# Nanobody changes at the surface of a DUF3060 protein

The starting design is a nanobody (VHH) modelled against strands and adjoining loops of a DUF3060 domain-containing protein from Tsukamurella.

Target sequence: MRTRALIALTTATLAAGSLAVAPVASAEVTIVGSDTTRTLSCNNDDLVVAGSDNALVLTSNCKRVRISGSDNTITLRDAGRLEIVGSGNAVTLGATPAVEISGSDNSIRCASGGKAKVRTAGIGNAISC

Starting nanobody: QVQLVESGGRLVQTGGSLRLSCAASGDTSSIDAMGWFRQAPGKEREFVAAILLRYGMTYYADSVAGRFTISRDNAKNTVALQMNSLKPEDTAIYYCAARGLSRYNPGYKYWGQGTQVTVSS

A model of the two together, with the target as the first chain:
């Protein structure tokens, strides 16, 4: 008469630690529509504007703002950094420590005046940050 | 083209309140924002508050947020700065400023002569 020990397979990783891996990109707010007028929050996280001809008003500070679309009019609070590769965008905000522009014909105006580190490579950009 | 005249600066006690006023005249359609800056003795001029004339959105320096309120009376082209819970470090000359619409000159172009605010302990 042979007795066999059952192998209890208890190696199931019950670590709900998979819930600790939140998709970082899910905190990003992305605008791909065009010809819209919107008031929204970036929830103190990243904002991407890839659409065109939008009028946007942001109700919170944003971490990183990236604009690759064209002809948008964007009113922000403060931003951690502002990056523009699109053209013809008009951005108004309180303050940002950094502005980088490689697009053309963009207008960037900080209400706090000019204290940002600014890099620009495009033509026809006007910055007061 | 645009003239700015400040009023209301005076001596007040710590913890007190004061309201500054700035009247804009001339070609006021050529400006898109108005604000307040201040300069204490021996320091650089610093931003205090601003308001966008189109949207009414307001901006504040961290040092004054929650204590100061900027507002606009559209009928009179007047911007006010309500200053509450005043501290000795708020002592400065307060300047009204306005930003033009020009893409070539995007910063604050017009400035008043200033009004003195003194906060005593």
């Amino acid at each position: 008469m042979r007795t066999r020990a059952l192998i209890a397979l208890t190696t199931a990783t019950l670590a709900a630690g998979s819930l600790a891996v939140a998709p970082v990109a899910s905190a990003e707010v992305t605008i791909v529509g065009s010809d819209t007028t919107r008031t929204l929050s970036c929830n103190n996280d990243d904002l991407v504007v890839a659409g065109s001809d939008n009028a946007l008003v942001l109700t919170s500070n944003c971490k990183r703002v990236r604009i690759s679309g064209s002809d948008n009019t964007i009113t922000l609070r403060d931003a951690g950094r502002l990056e523009i590769v699109g053209s013809g965008n008009a951005v108004t905000l309180g303050a940002t420590p950094a502005v980088e522009i490689s697009g053309s014909d963009n207008s960037i105006r900080c209400a706090s005046g000019g204290k940002a580190k600014v890099r620009t490579a495009g033509i026809g950009n006007a910055i007061s940050c | 083209q645009v003239q700015l005249v400040e009023s209301g600066g005076r001596l007040v006690q710590t913890g007190g309140s004061l309201r500054l006023s700035c009247a804009a005249s001339g070609d006021t359609s050529s400006i898109d924002a108005m604000g307040w800056f201040r300069q204490a003795p021996g320091k650089e001029r610093e931003f205090v508050a601003a308001i966008l004339l189109r949207y009414g959105m307001t901006y504040y320096a961290d040092s004054v947020a929650g204590r100061f309120t900027i507002s606009r009376d559209n009928a009179k082209n007047t911007v006010a700065l309500q200053m509450n819970s005043l501290k000795p470090e708020d002592t400065a000359i307060y300047y009204c400023a306005a930003r033009g619409l020009s893409r070539y000159n995007p910063g604050y172009k017009y400035w008043g002569q200033g009004t003195q605010v003194t906060v005593s302990s």

Numbering is sequential along each chain, with no antibody scheme. The binder's CDR3 backbone hydrogen-bonds to target R109, which also forms a salt bridge with D32 in CDR1. CDR2 rests on a patch that includes target T75, R77 and T92, while framework F47 covers target A111 and S112. Every structure and effect on binding here is computed, not measured.

## Across the three binding loops

Problem 1. What does A33→E/Y55→F/L101→G, one change in each CDR, do to the starting design?

Solution. The modelled interaction gets stronger, and this becomes the current lead. E33 forms a salt bridge with target R109, where alanine had no steady contact. F55 settles against target V57, whereas tyrosine only grazed T73 and T75. G101 loses leucine's backbone hydrogen bond to target R109, and binder Y108 loses its bond to target A111. The added charge pair and nonpolar packing may outweigh these losses, but no single change can be credited.

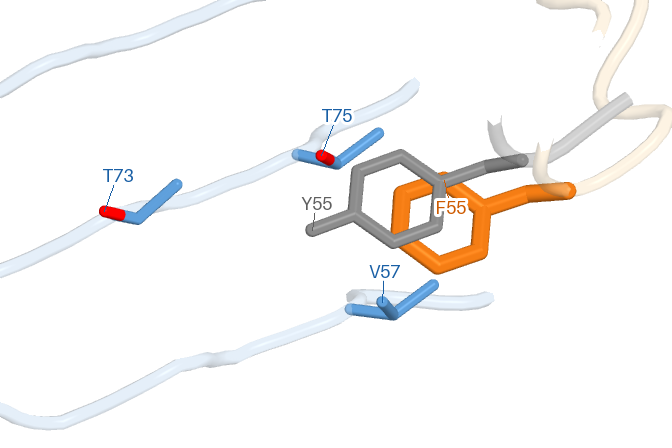
Y55→F near target V57, T73 and T75, with the old side chain gray, the new one orange and target residues blue. Dashes in these pictures mark polar contacts in a single prediction; some don't hold up in repeat predictions, and the text doesn't count them.

Problem 2. How does Y108→W in CDR3 fare?

Solution. The calculation favors it, and it joins the current lead. Tyrosine only brushes target A111, while tryptophan hydrogen-bonds to its backbone, perhaps because the indole NH is better placed than the hydroxyl.

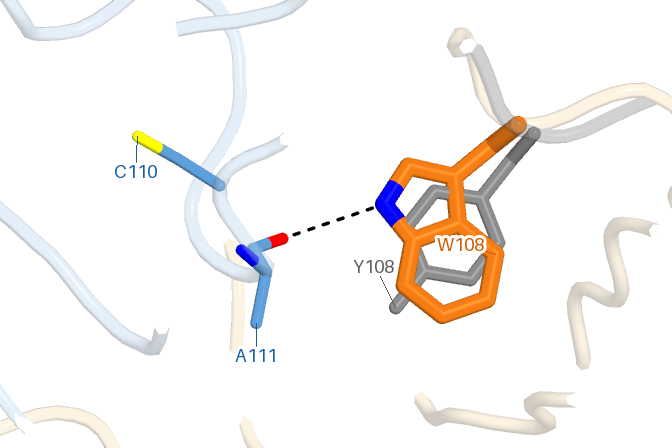
Y108→W beside target C110 and A111.

## CDR2 and its surroundings

Problem 3. What follows from Y59→L in CDR2?

Solution. The modelled interaction gets much weaker. Tyrosine hydrogen-bonds to the backbone of target L76 and lies against R77, L93, G94 and A111. Leucine keeps only the R77 and G94 contacts, suggesting that a nonpolar side chain cannot replace the broad ring and its hydroxyl.

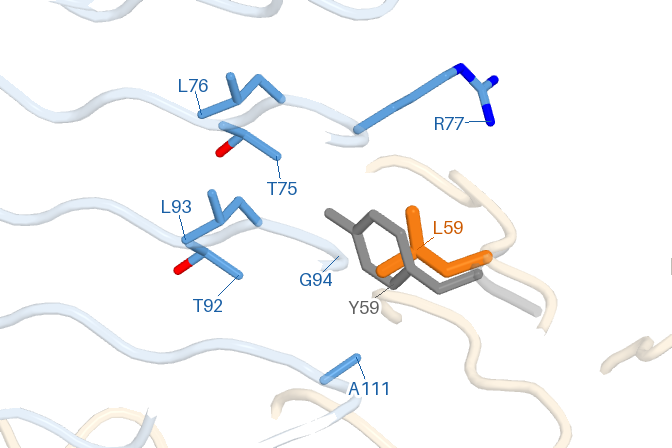
Y59→L among target L76, R77, L93, G94 and A111.

Problem 4. What is the effect of L52→I/R54→E/K109→G, in CDR2 and CDR3?

Solution. Predicted binding is about the same, so the current lead stays. L52 rests on target T92, which isoleucine only skims. Binder positions 54 and 109 have no steady target contact before or after, which may explain why the altered charges are tolerated.

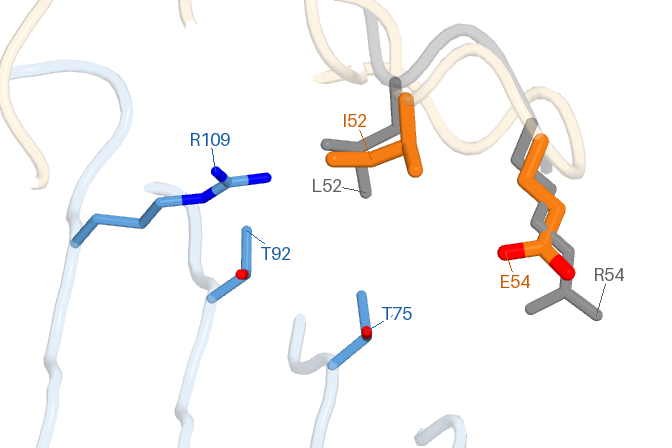
L52→I and R54→E, shown with target T75, T92 and R109.

## Contacts with the target's strands and loops

Problem 5. How does T58→V/G100→F/P106→Y, spanning CDR2 and CDR3, compare with the current lead?

Solution. It is heavily disfavored by the calculation, which finds no reliable bound arrangement. In the current lead, the backbones of T58 and G100 hydrogen-bond to target R77 and R109 respectively, and P106 nestles against target A126, I127 and S128. The new aromatic rings may crowd CDR3, though this step cannot separate the changes.

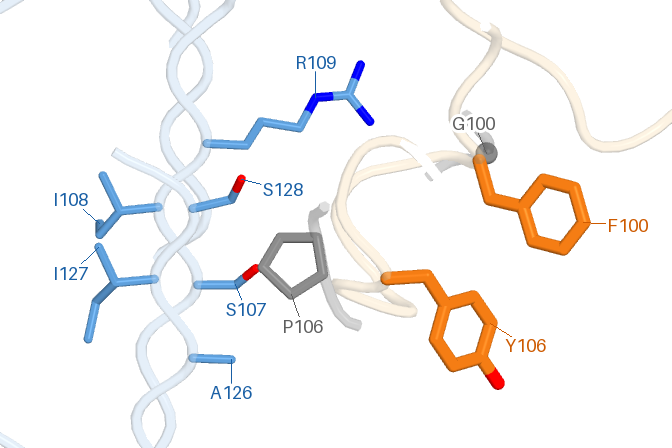
P106→Y and G100→F laid onto the earlier pose, near target R109 and A126 to S128.

Problem 6. What happens with D32→G/Y59→K/G107→K, one change per CDR?

Solution. The modelled interaction becomes far weaker, and the binder's placement is uncertain. The changes remove the acid paired with target R109 and the tyrosine bonded to target L76, while G107 had only grazed target S128. Adding lysines near the target's arginines may also bring repulsion.

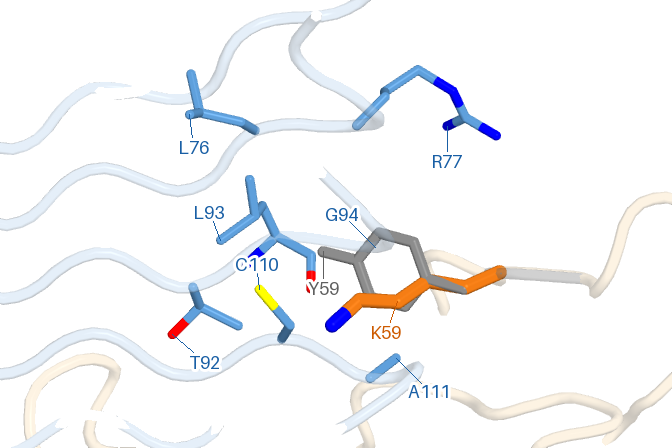
Y59→K overlaid on the earlier pose, with target L76, R77 and A111.

Problem 7. And D32→R/T58→R/Y59→H, in CDR1 and CDR2?

Solution. The calculation strongly disfavors this step and yields no trustworthy complex. Arginines replace binder residues that contact target R109 and R77, plausibly setting like charges together. Histidine is aromatic but may be too short to make tyrosine's bond to target L76.

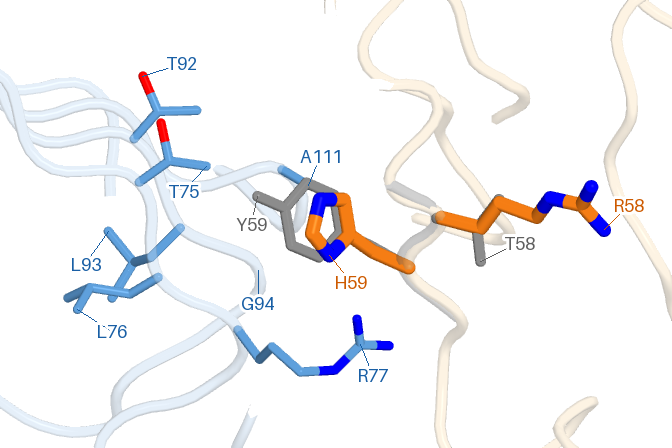
Y59→H and T58→R placed on the earlier pose, near target T75, L76 and R77.

Problem 8. What does L52→I in CDR2 do alone?

Solution. The modelled interaction is essentially unchanged, and the current lead keeps leucine. Packing against target T92 gives way to glancing contacts with T75, T92 and R109, so leucine's exact shape seems to matter little.

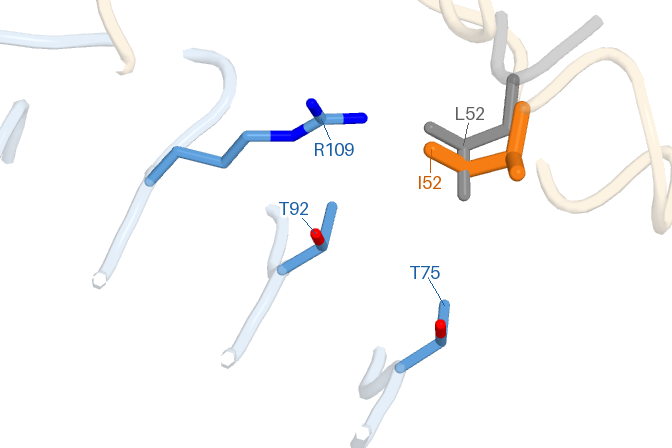
L52→I beside target T75, T92 and R109.

Problem 9. How does P106→Q in CDR3 turn out?

Solution. Predicted binding is much weaker, with no dependable pose. Proline fits against target A126, I127 and S128 and restricts the loop's backbone. Flexible, polar glutamine probably sacrifices that fit, that rigidity or both.

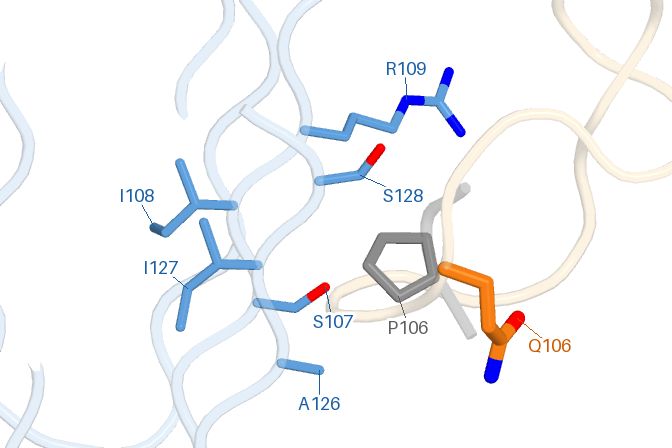
P106→Q superimposed on the earlier pose, facing target A126, I127 and S128.

## Around target R109 and A111

Problem 10. What comes of D32→W in CDR1?

Solution. It is sharply disfavored by the calculation, leaving the binding geometry unresolved. Bulky, neutral tryptophan cannot form aspartate's salt bridge with target R109. Binder E33 is still present but apparently does not compensate.

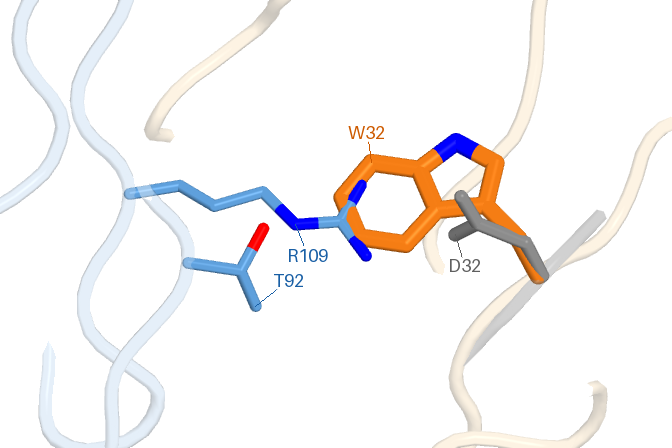
D32→W laid onto the earlier pose, with target T92 and R109.

Problem 11. Where does Y59→N/R99→Q/R103→K, in CDR2 and CDR3, leave the design?

Solution. The modelled interaction weakens greatly, and no convincing pose emerges. Besides Y59, this step replaces R99, which hydrogen-bonds to the backbone of target C110, and R103, which bonds to target G88 and S107 and leans on A90. The shorter replacements may miss these partners, but their separate costs are unknown.

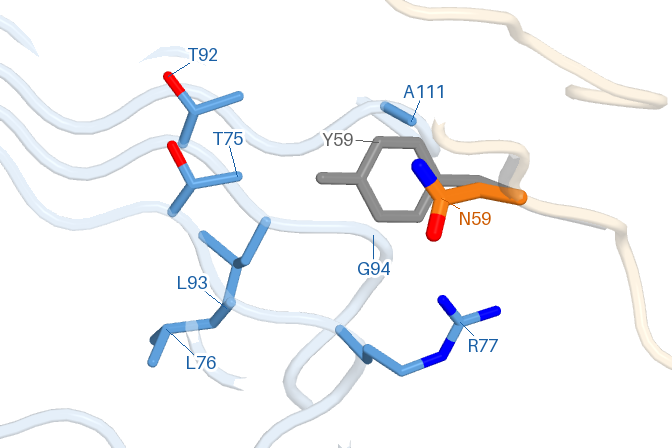
Y59→N overlaid on the earlier pose, among target L76, R77 and G94.

Problem 12. What about A50→L/G101→N/P106→S, in the same two loops?

Solution. The calculation disfavors it by a wide margin and cannot place the binder reliably. A50 and G101 sit just within reach of target A111 and R109 respectively, so larger residues might crowd them. Losing proline could also explain the result, as step 9 suggests.

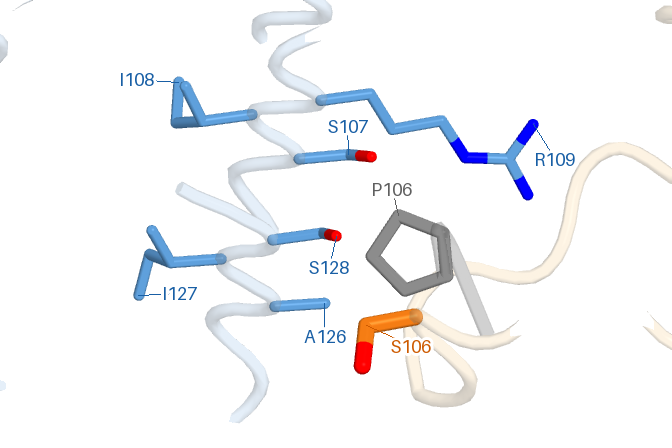
P106→S with target R109, A126, I127 and S128.

Problem 13. How does the design respond to Y59→K/Y104→M/G107→R, again in CDR2 and CDR3?

Solution. Its modelled interaction gets far weaker, without a settled pose. Y104 and G107 make only light contact with target A126 and S128 respectively. Losing the well-packed Y59 is therefore a likely cause, although added positive charge may contribute.

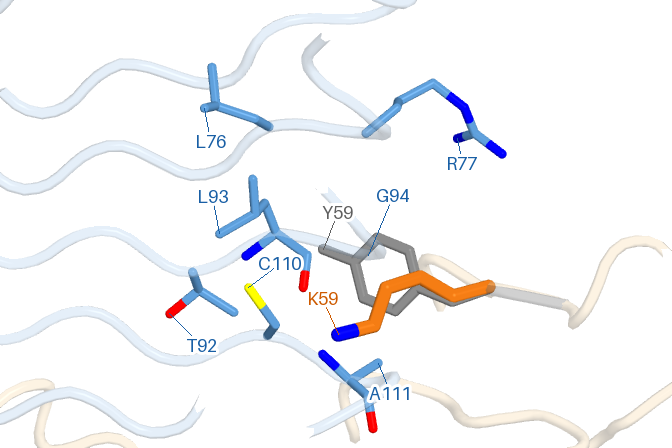
Y59→K placed on the earlier pose, near target L76, R77, G94 and A111.

Problem 14. What does the charge reversal R99→E in CDR3 do?

Solution. It is strongly disfavored by the calculation, and the pose becomes uncertain. R99 lies close to target R109, so an acid might seem a better partner. Yet R99 also packs against that arginine and hydrogen-bonds to the backbone of target C110. These contacts apparently outweigh the repulsion, and glutamate lacks arginine's reach and side-chain donors.

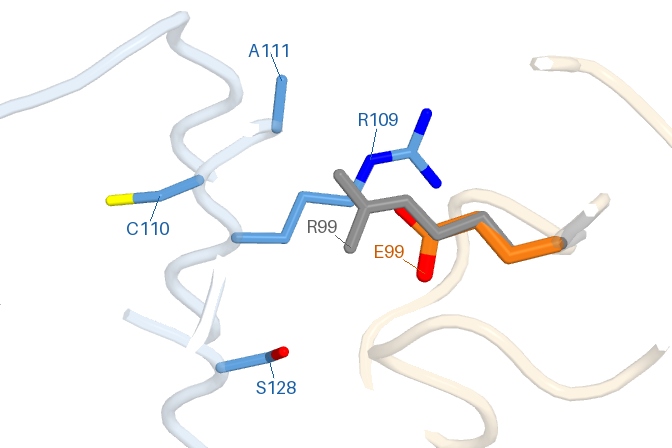
R99→E superimposed on the earlier pose, beside target R109 and C110.

Problem 15. What results from Y59→T in CDR2?

Solution. The modelled interaction gets much weaker. Threonine still meets target G94 and A111 but loses the bond to L76 and the packing with R77 and L93. Binder W108 also loses its bond to target A111. A hydroxyl on so short a side chain seems insufficient.

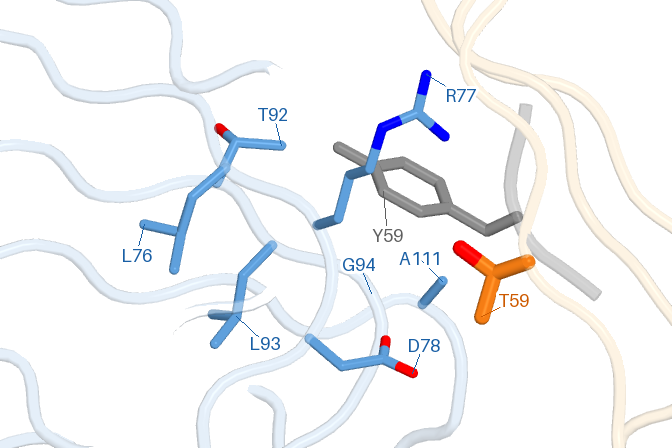
Y59→T among target L76, R77, L93, G94 and A111.

## What the target wants from a binder

The best design by calculation comes from step 2 and carries A33→E/Y55→F/L101→G/Y108→W.

Final nanobody: QVQLVESGGRLVQTGGSLRLSCAASGDTSSIDEMGWFRQAPGKEREFVAAILLRFGMTYYADSVAGRFTISRDNAKNTVALQMNSLKPEDTAIYYCAARGGSRYNPGWKYWGQGTQVTVSS

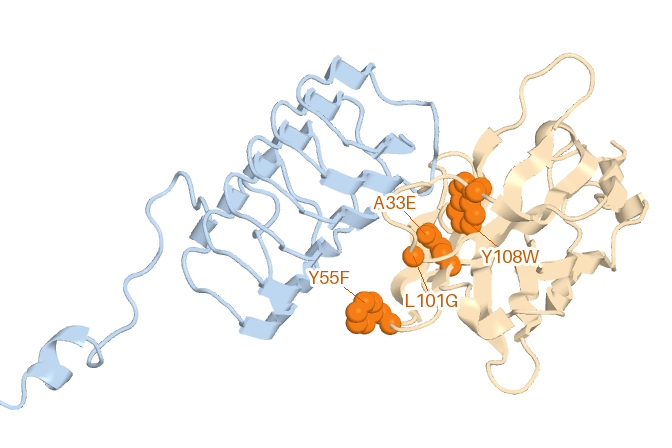
The final complex, with the target pale blue, the binder pale orange and side chains that differ from the start as orange spheres.

The predictions favor an acid at binder position 32 facing target R109, tyrosine at 59 reaching the target's L76 backbone, and proline at 106 against target A126 to S128. They also favor arginine at 99 and tryptophan at 108, bonding to the backbone of target C110 and A111. Binder E33, F55 and G101 are supported only as a group, while position 52 accepts leucine or isoleucine.

The calculations argue against shrinking binder Y59, replacing P106 or trading D32 for neutral bulk. They also caution against reversing a charge merely because a like charge is near, since that side chain may be packing and hydrogen-bonding too.